Reading a nanobody interface on a secreted protein from Halobacteria

The surface this nanobody covers is mostly loops, where oily and aromatic side chains lie among polar and acidic ones. It belongs to a secreted protein from Halobacteria, of which the sequence may be one domain. Every structure and every effect on binding here comes from computation, not measurement.

Target: MKRRNVLRVIGSTVAASLAGCTDASNSNAQSGSGVNIKTTKSVLEKYQSSQKALDDGYQNLDVCIDKLGKPFVNPEFTELSYDQPQVLFYQKTTSGELELAGAEWFVPAESTDEPPELFGEEDRMTLKGPMEGHYPDQPRHYGLHGWLFSENPNGQFAKFNPNITC

Starting nanobody: QVKLQQSGGGLVQPGGSLRLSCAASESISSVLALGWYRQAPGNQRELVATILYDDSTNYADSVKGRFTISRDNAKNTVYLQMNNLEPGDTAVYYCNLLRIRRYFPLDRYWGQGTQVTVSS

Modelled complex:
């Protein structure tokens, strides 16, 4: 049935093998330098299908976290890239289907000397942090939540979306 | 390696109650989630209930109001209290522990399974 073990994620973070700053101009997995939020949303639209996320290596954690939703994580995404958020957040509709609500990008604090940035000049966002992990043993990290597919009364890039309930 | 030892279960009449227990070999106070799954013959394993690190809980629609997940950190044990049992609750029940390790992939561990049979 499943071809691999249950997802293993170190604090929803990548290994310390990140080589510092991401070179956005030279990667298939672009860091988002020069890429605006509208383009980012368009590229991630494919993940309205949670099956497409699974096909691309995201793994369903089978949990729901209030104000965040149902996280799908991809431990293979080790660099900051606008089109490769490490976490996708879903919520369940009344029909039982999963609806994409948002995404999270992050890097471990030890992998960078400065808060990294995402998106192009007009949309530029500095990742928040360094912040302590949310669970024991989760390392300090920089992160950005983007509620690109749901309304968030606290703002599109606020940490929590109160409209997302478990 | 976390080991999960399940206990409880058995045969019960419709309307009855059972409590399942799952004891972990390590502390459960720091895990991301503990959960119960069930699998009836010929069906896929389905999530029944979860309890997170902050004690928030979630339930499958089919068991809401009848089942309660809880934990006792001092005993490293997670429980599933099952009330108002129905024949459709007949399945093997598995506890599950989901842990995030600092520099390693997420670890998921399973108990050995406990049969619950609801029949008149």
């Amino acid at each position: 049935m499943k071809r691999r073990n249950v997802l293993r994620v170190i604090g929803s973070t990548v290994a310390a093998s990140l080589a510092g700053c991401t070179d956005a101009s030279n990667s298939n997995a672009q860091s988002g330098s020069g890429v605006n939020i509208k383009t980012t949303k368009s590229v991630l639209e494919k993940y309205q299908s949670s099956q497409k996320a699974l096909d691309d290596g995201y793994q369903n954690l089978d949990v729901c976290i209030d104000k965040l939703g149902k996280p799908f994580v991809n431990p293979e995404f080790t660099e900051l890239s606008y089109d490769q958020p490490q976490v996708l957040f879903y919520q369940k509709t009344t029909s039982g289907e999963l609806e994409l609500a948002g995404a999270e990008w992050f890097v471990p604090a030890e992998s960078t000397d400065e808060p990294p940035e995402l998106f192009g000049e007009e949309d530029r966002m500095t990742l928040k942090g360094p912040m302590e992990g949310h669970y024991p043993d989760q390392p300090r990290h920089y992160g950005l939540h983007g509620w690109l597919f749901s309304e968030n009364p606290n703002g599109q890039f606020a940490k929590f979306n109160p409209n997302i309930t478990c | 390696q976390v080991k999960l030892q399940q206990s409880g279960g058995g045969l019960v009449q419709p309307g009855g109650s059972l409590r399942l227990s799952c004891a972990a070999s390590e502390s459960i106070s720091s895990v991301l989630a503990l959960g119960w799954y069930r699998q009836a013959p010929g069906n896929q394993r389905e999530l029944v209930a979860t309890i997170l690190y902050d004690d928030s809980t979630n339930y499958a629609d089919s068991v809401k109001g009848r089942f309660t997940i809880s934990r006792d950190n001092a005993k490293n044990t997670v429980y599933l209290q099952m009330n108002n049992l129905e024949p459709g609750d007949t399945a093997v029940y598995y506890c599950n522990l989901l842990r995030i390790r600092r520099y390693f992939p997420l670890d998921r561990y399973w108990g050995q399974g406990t049969q619950v049979t609801v029949s008149s």

Numbering runs sequentially along each chain, not by an antibody scheme. Initially, the binder's Leu32, Tyr53 and Ile100 gather around target Tyr135, while its Tyr37, Leu47, Leu52 and Arg108 meet the target loop from Leu61 to Ile65. Each round mutates the baseline, the best binder so far.

Is Leu52Phe/Arg108Asn predicted to weaken binding? Yes, greatly. In CDR2, Leu52 rests against target Val63 and Ile65, and in CDR3, Arg108 hydrogen-bonds to the backbone of target Leu61. The variant cannot be placed reliably on the target. A bulkier ring or the loss of arginine's reach could be responsible, and the starting design stays.

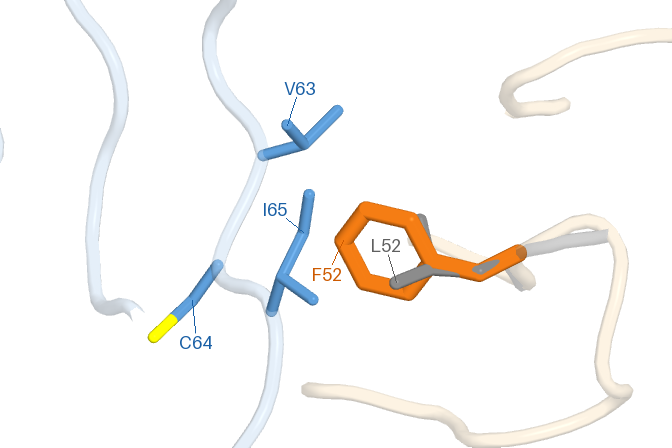
Leu52Phe laid onto the earlier pose near target Val63, Cys64 and Ile65, with the old side chain gray, the new one orange and target residues blue. Throughout, dashed lines are the polar contacts of just the one model drawn; the description keeps to bonds found in a majority of the models.

How does Leu32Phe/Ile100Leu compare in the prediction: better, worse or equivalent? Better, so it becomes the baseline. Both original residues, in CDR1 and CDR3, touch only target Tyr135. Keeping that contact, Phe32 also reaches target Leu61 and Val63, and Leu100 reaches Leu61. Bridging two hydrophobic parts of the target plausibly helps, though the mutations share the credit.

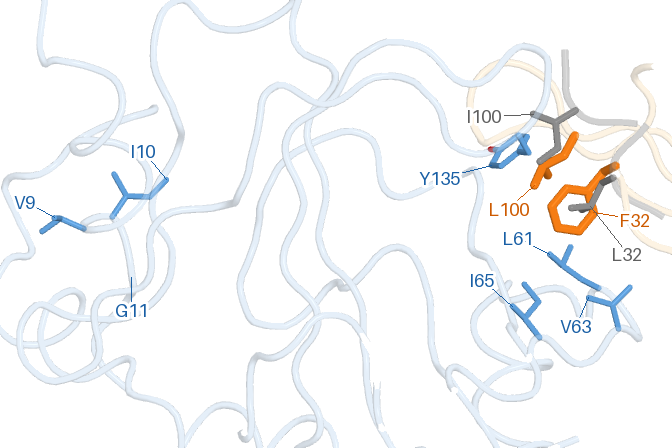
Leu32Phe and Ile100Leu with target Leu61, Val63, Ile65 and Tyr135.

Does Tyr53Arg/Asn58Ser/Leu98Phe leave predicted affinity intact? No, it drops steeply. In the baseline, Tyr53 of CDR2 lies against target His134, Tyr135 and Pro136, nearby Asn58 grazes target Cys64 and Cys166, and Leu98 of CDR3 leans on target Leu61. No dependable pose emerges for the variant. Trading a packed ring for a charge may hurt, as may crowding at 98.

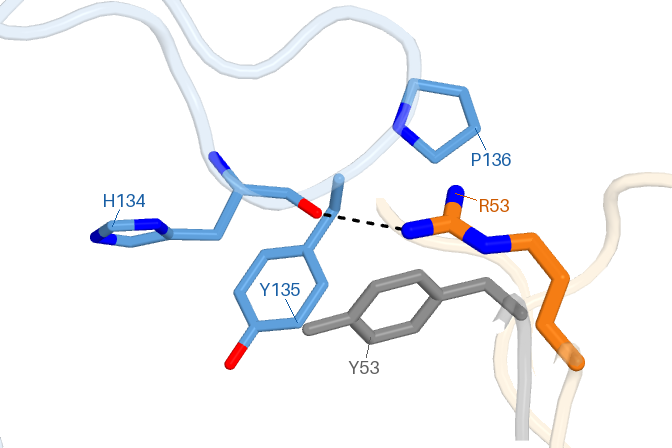
Tyr53Arg beside target His134, Tyr135 and Pro136.

Might Tyr103Gln make a weaker binder in the model? Not weaker, just about equivalent. This CDR3 tyrosine touches target Phe106, Pro139 and His141, whereas glutamine touches target Phe106 and Pro108. The ring therefore seems dispensable, but without a gain the baseline keeps it.

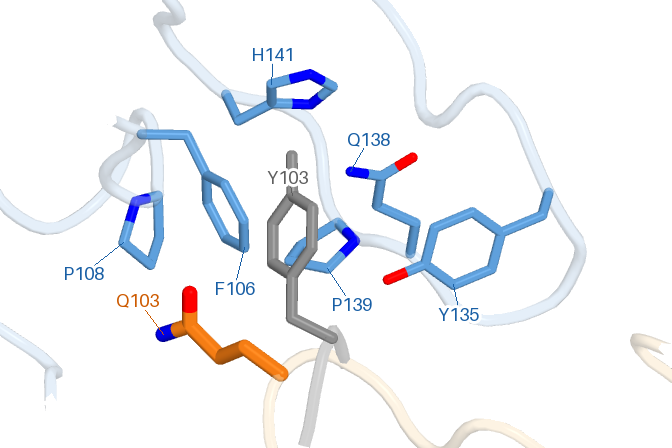
Tyr103Gln among target Phe106, Pro108, Pro139 and His141.

Should we expect Ser30Thr/Phe32Leu to weaken binding? Yes, and this CDR1 pair is dropped. Threonine meets target Pro136 just as serine does, but leucine at 32 gives up target Leu61 and Val63, keeping only Tyr135. The shorter reach is the likelier cause, although it is not tested alone.

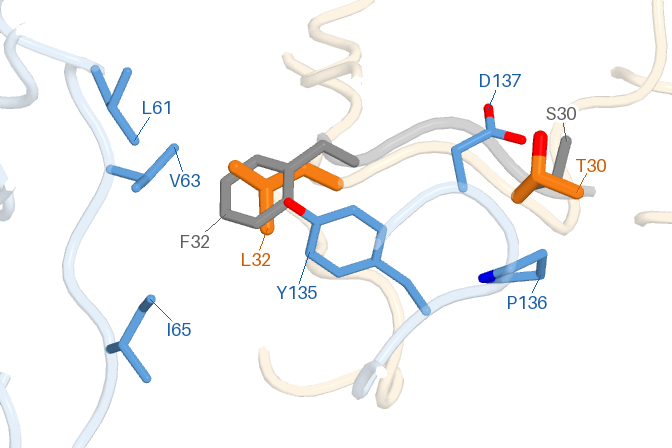
Ser30Thr and Phe32Leu near target Leu61, Val63, Tyr135 and Pro136.

Is Asn58Arg/Leu106Phe/Arg108Lys modelled as better, worse or equivalent? Much worse. Arg58 finds no lasting partner. In CDR3, the binder's Phe106 trades target Leu61 for Val73 and Pro75 and adds a backbone hydrogen bond to Gln59. Lys108 exchanges the bond to target Leu61 for one to the Asn60 backbone and a salt bridge with Asp62. Meanwhile the binder's Phe32 loses Leu61 and Val63, so the new contacts may come at the expense of more valuable packing. The baseline stands.

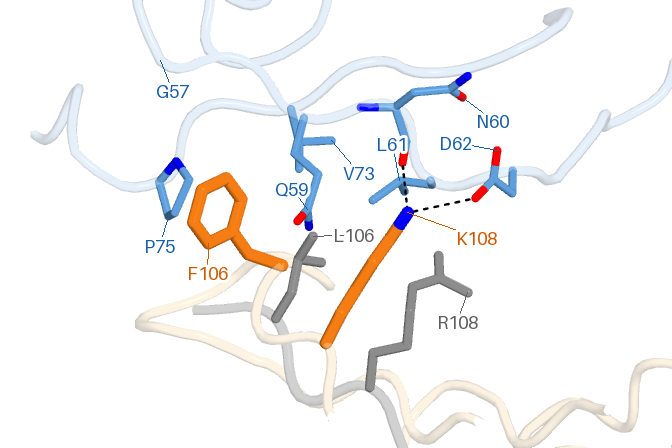
Leu106Phe and Arg108Lys with target Gln59, Asn60, Leu61, Asp62, Val73 and Pro75.

Does computed affinity hold steady with Leu100Phe? It actually rises, giving a new baseline. Leucine touches target Leu61 and Tyr135, while the ring lies against Tyr135 and Gln138. Neighbors adjust: binder Phe32 and Leu52 pick up target Ile65, and Pro105 meets Leu61 as Phe32 and Leu98 leave it. This lone mutation earns the credit, perhaps because a broad, flat side chain suits the loop around Tyr135.

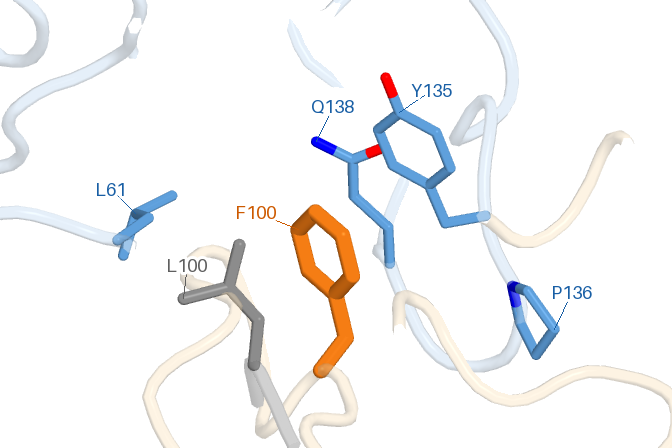
Leu100Phe with target Leu61, Tyr135, Pro136 and Gln138.

Would you expect Phe104Tyr/Arg108Lys to give a weaker binder? It is predicted to, and is set aside. Either ring at CDR3 position 104 nestles among target Val73, Asn74, Pro75, Gln86 and Phe106. Lys108, however, has no stable contact to replace arginine's backbone bond, and framework Tyr37 stops packing against target Asp62. The lost bond is a reasonable suspect, though the added hydroxyl could also carry a cost.

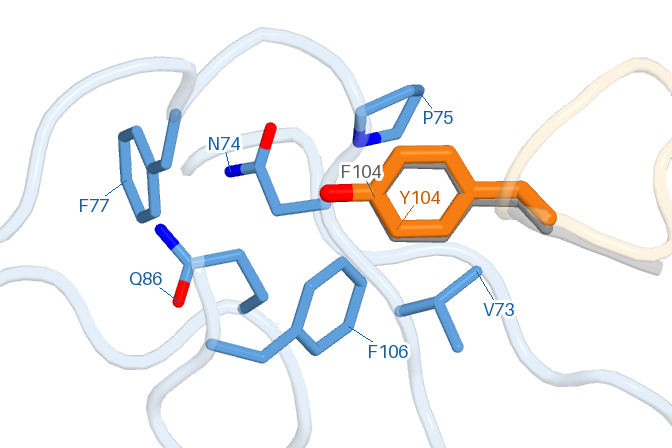
Phe104Tyr among target Val73, Asn74, Pro75, Gln86 and Phe106.

Does Ser30Asn/Leu52Ile/Leu106Val weaken predicted binding? No, it strengthens it, and all three mutations enter the baseline. Each residue touches less: Asn30 only brushes target Pro136 and Asp137, Ile52 keeps Val63 but not Ile65, and Val106 keeps Gln59 but not Val73 or Pro75. Elsewhere, binder Phe32 and Leu98 regain target Leu61, and Arg108 adds a salt bridge with Asp62. Compact, branched side chains may let their neighbors settle, but no one mutation can be credited.

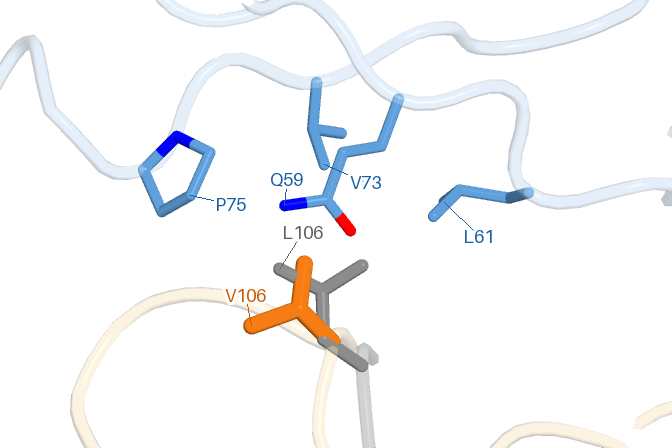
Leu106Val near target Gln59, Leu61, Val73 and Pro75.

Where does the prediction put Asn30Ser/Phe32Leu/Ile52Leu: ahead, behind or level? Far behind, so these starting residues are not restored. Ser30 gains a hydrogen bond to target Asp137 and Leu52 recovers Ile65, but Leu32 again loses Leu61 and Val63. Two salt bridges also go, binder Arg108 with target Asp62 and framework Asp61 with target Lys92. The pattern again suggests that the ring at 32 matters.

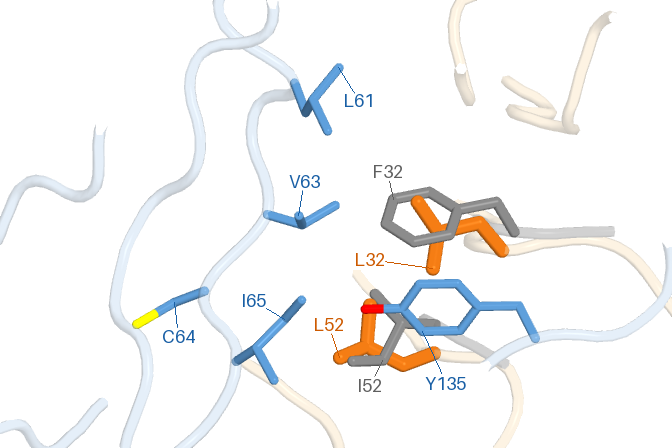
Phe32Leu and Ile52Leu with target Leu61, Val63, Ile65 and Tyr135.

Is modelled affinity preserved by Asn30Asp/Val31Ile/Ile52Phe? No, it falls, and the baseline stays. In CDR1, Asp30 settles against target Pro136, while Ile31 loses valine's faint touch there. Phe52 adds target Ile65, but the binder shifts: Phe32 leaves Leu61 and Val63, and Tyr37 bonds to the backbone of target Asp62 instead of its side chain. A ring at 52 may compete with Phe32 for room.

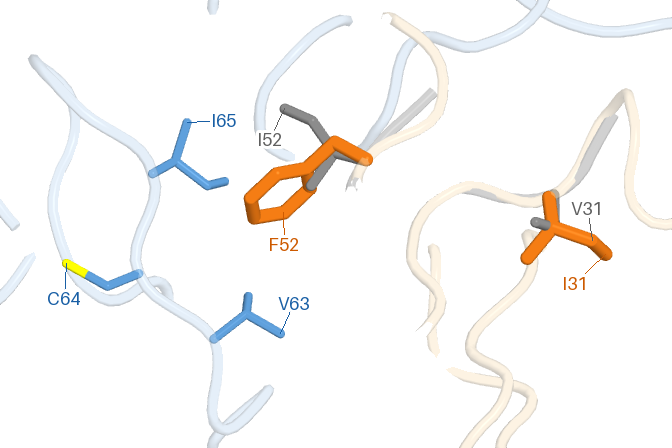
Val31Ile and Ile52Phe near target Val63, Cys64 and Ile65, with the old binder laid onto the new pose.

Could Thr50His make this a weaker binder? By the prediction, yes, and threonine stays. This CDR2 residue scarcely meets target Asp62, whereas histidine presses on Val63 and hydrogen-bonds to the Cys64 backbone. Yet binder Phe32 and Tyr53 both lose target Tyr135, and framework Leu47 loses Asp62. The larger side chain appears to gain its own contacts by disturbing established ones.

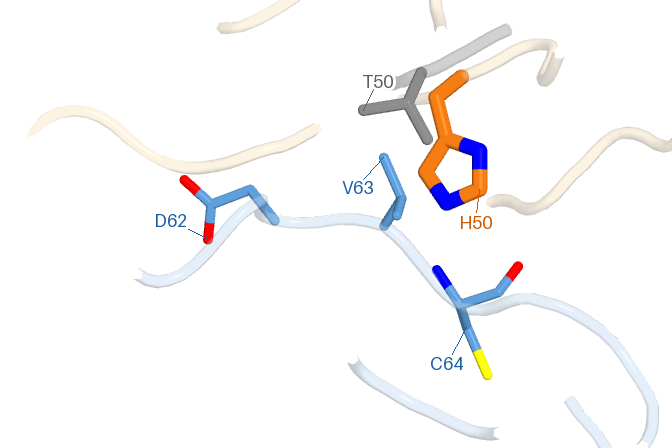
Thr50His beside target Asp62, Val63 and Cys64.

Is Ser29Arg expected to weaken binding? No, it is about unchanged, and the baseline keeps serine. Neither side chain at this CDR1 position holds a contact with the target, so the added charge probably has nothing to pair with.

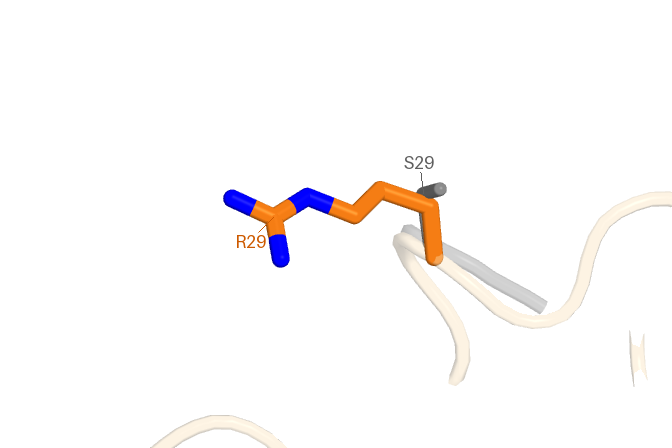
Ser29Arg, with no target residue close enough to be drawn.

Is Ile52Phe/Leu98Ile/Arg108Lys computed to be better, worse or equivalent? Worse, and it is not kept. Phe52 again adds target Ile65, and Ile98 only skims the Leu61 that leucine rests on. Lys108 keeps both of arginine's interactions and adds a bond to the target Asn60 backbone. But the pose moves once more, and binder Phe32 loses Val63 and Tyr135. Both shifted poses contain Phe52, which makes it a suspect without proving the case.

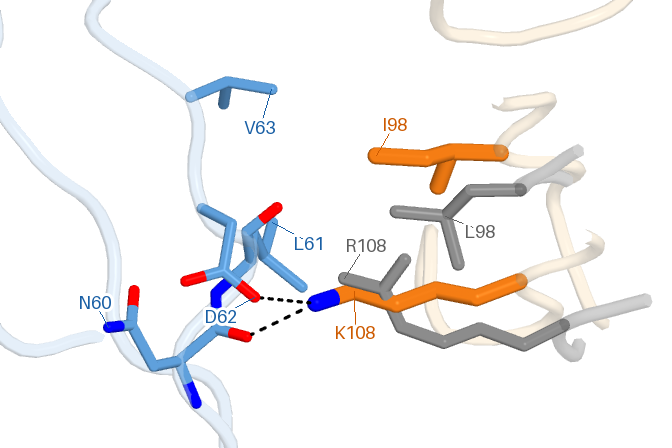
Leu98Ile and Arg108Lys with target Asn60, Leu61, Asp62 and Val63.

Does Phe100Leu/Pro105Val leave predicted affinity intact? Yes, roughly, so the baseline remains. Leu100 keeps target Tyr135 and trades Asp137 and Gln138 for Leu61, while Val105, also in CDR3, leaves Leu61 and hardly reaches Pro75. Binder Arg99 and Arg102 form salt bridges with target Asp137 and Glu110, respectively, though the one to Lys92 disappears. These gains may offset losing the ring, whose advantage seems to depend on the surrounding loop.

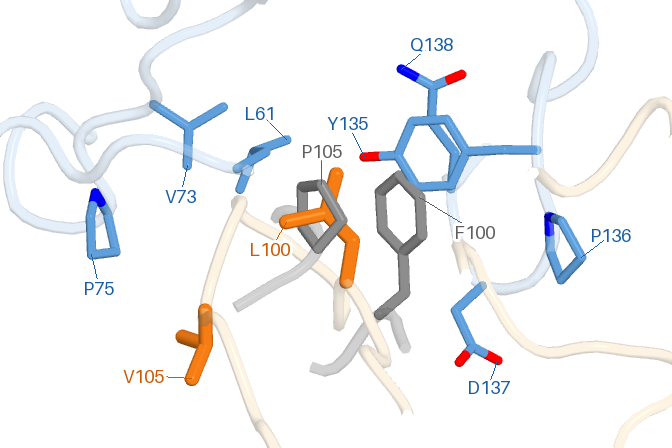
Phe100Leu and Pro105Val near target Leu61, Pro75, Tyr135, Asp137 and Gln138.

The best design overall carries Ser30Asn/Leu32Phe/Leu52Ile/Ile100Phe/Leu106Val. It is predicted to bind far better than the start, with a confidently modelled interface.

Final nanobody: QVKLQQSGGGLVQPGGSLRLSCAASESISNVFALGWYRQAPGNQRELVATIIYDDSTNYADSVKGRFTISRDNAKNTVYLQMNNLEPGDTAVYYCNLLRFRRYFPVDRYWGQGTQVTVSS

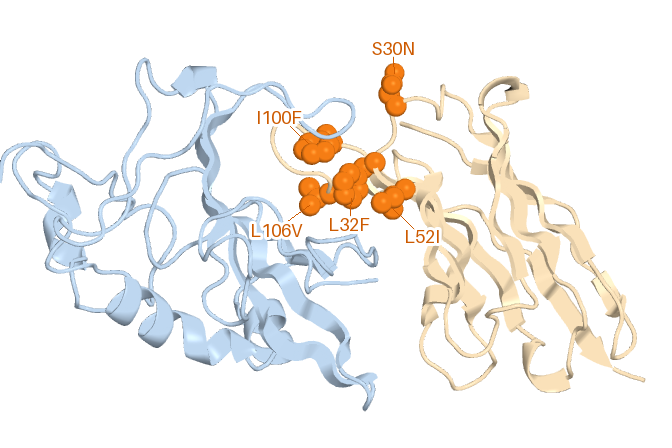
The final complex, with the target pale blue, the binder pale orange and side chains that differ from the start as orange spheres.

The predictions favor a binder that joins the target's Leu61 and Val63 to its Tyr135 through hydrophobic packing. Phe32 spans all three, supported by Leu98 and Pro105 on Leu61, Ile52 on Val63, and the rings of Tyr53 and Phe100 on Tyr135. Arg108 supplies a long, positive side chain for target Asp62 and the Leu61 backbone, with framework Tyr37 and Leu47 also meeting Asp62. Phe104 covers the patch around target Val73 and Pro75, and a small Val106 suffices beside Gln59. Binder positions 29 and 103 tolerate the substitutions tried.

The predictions disfavor histidine at binder position 50. Every variant that brings in leucine at 32, phenylalanine at 52 or a replacement for Arg108 also falls behind, though always alongside other mutations. Above all, they caution against bulk that wins a local contact while pulling Phe32 away from its partners.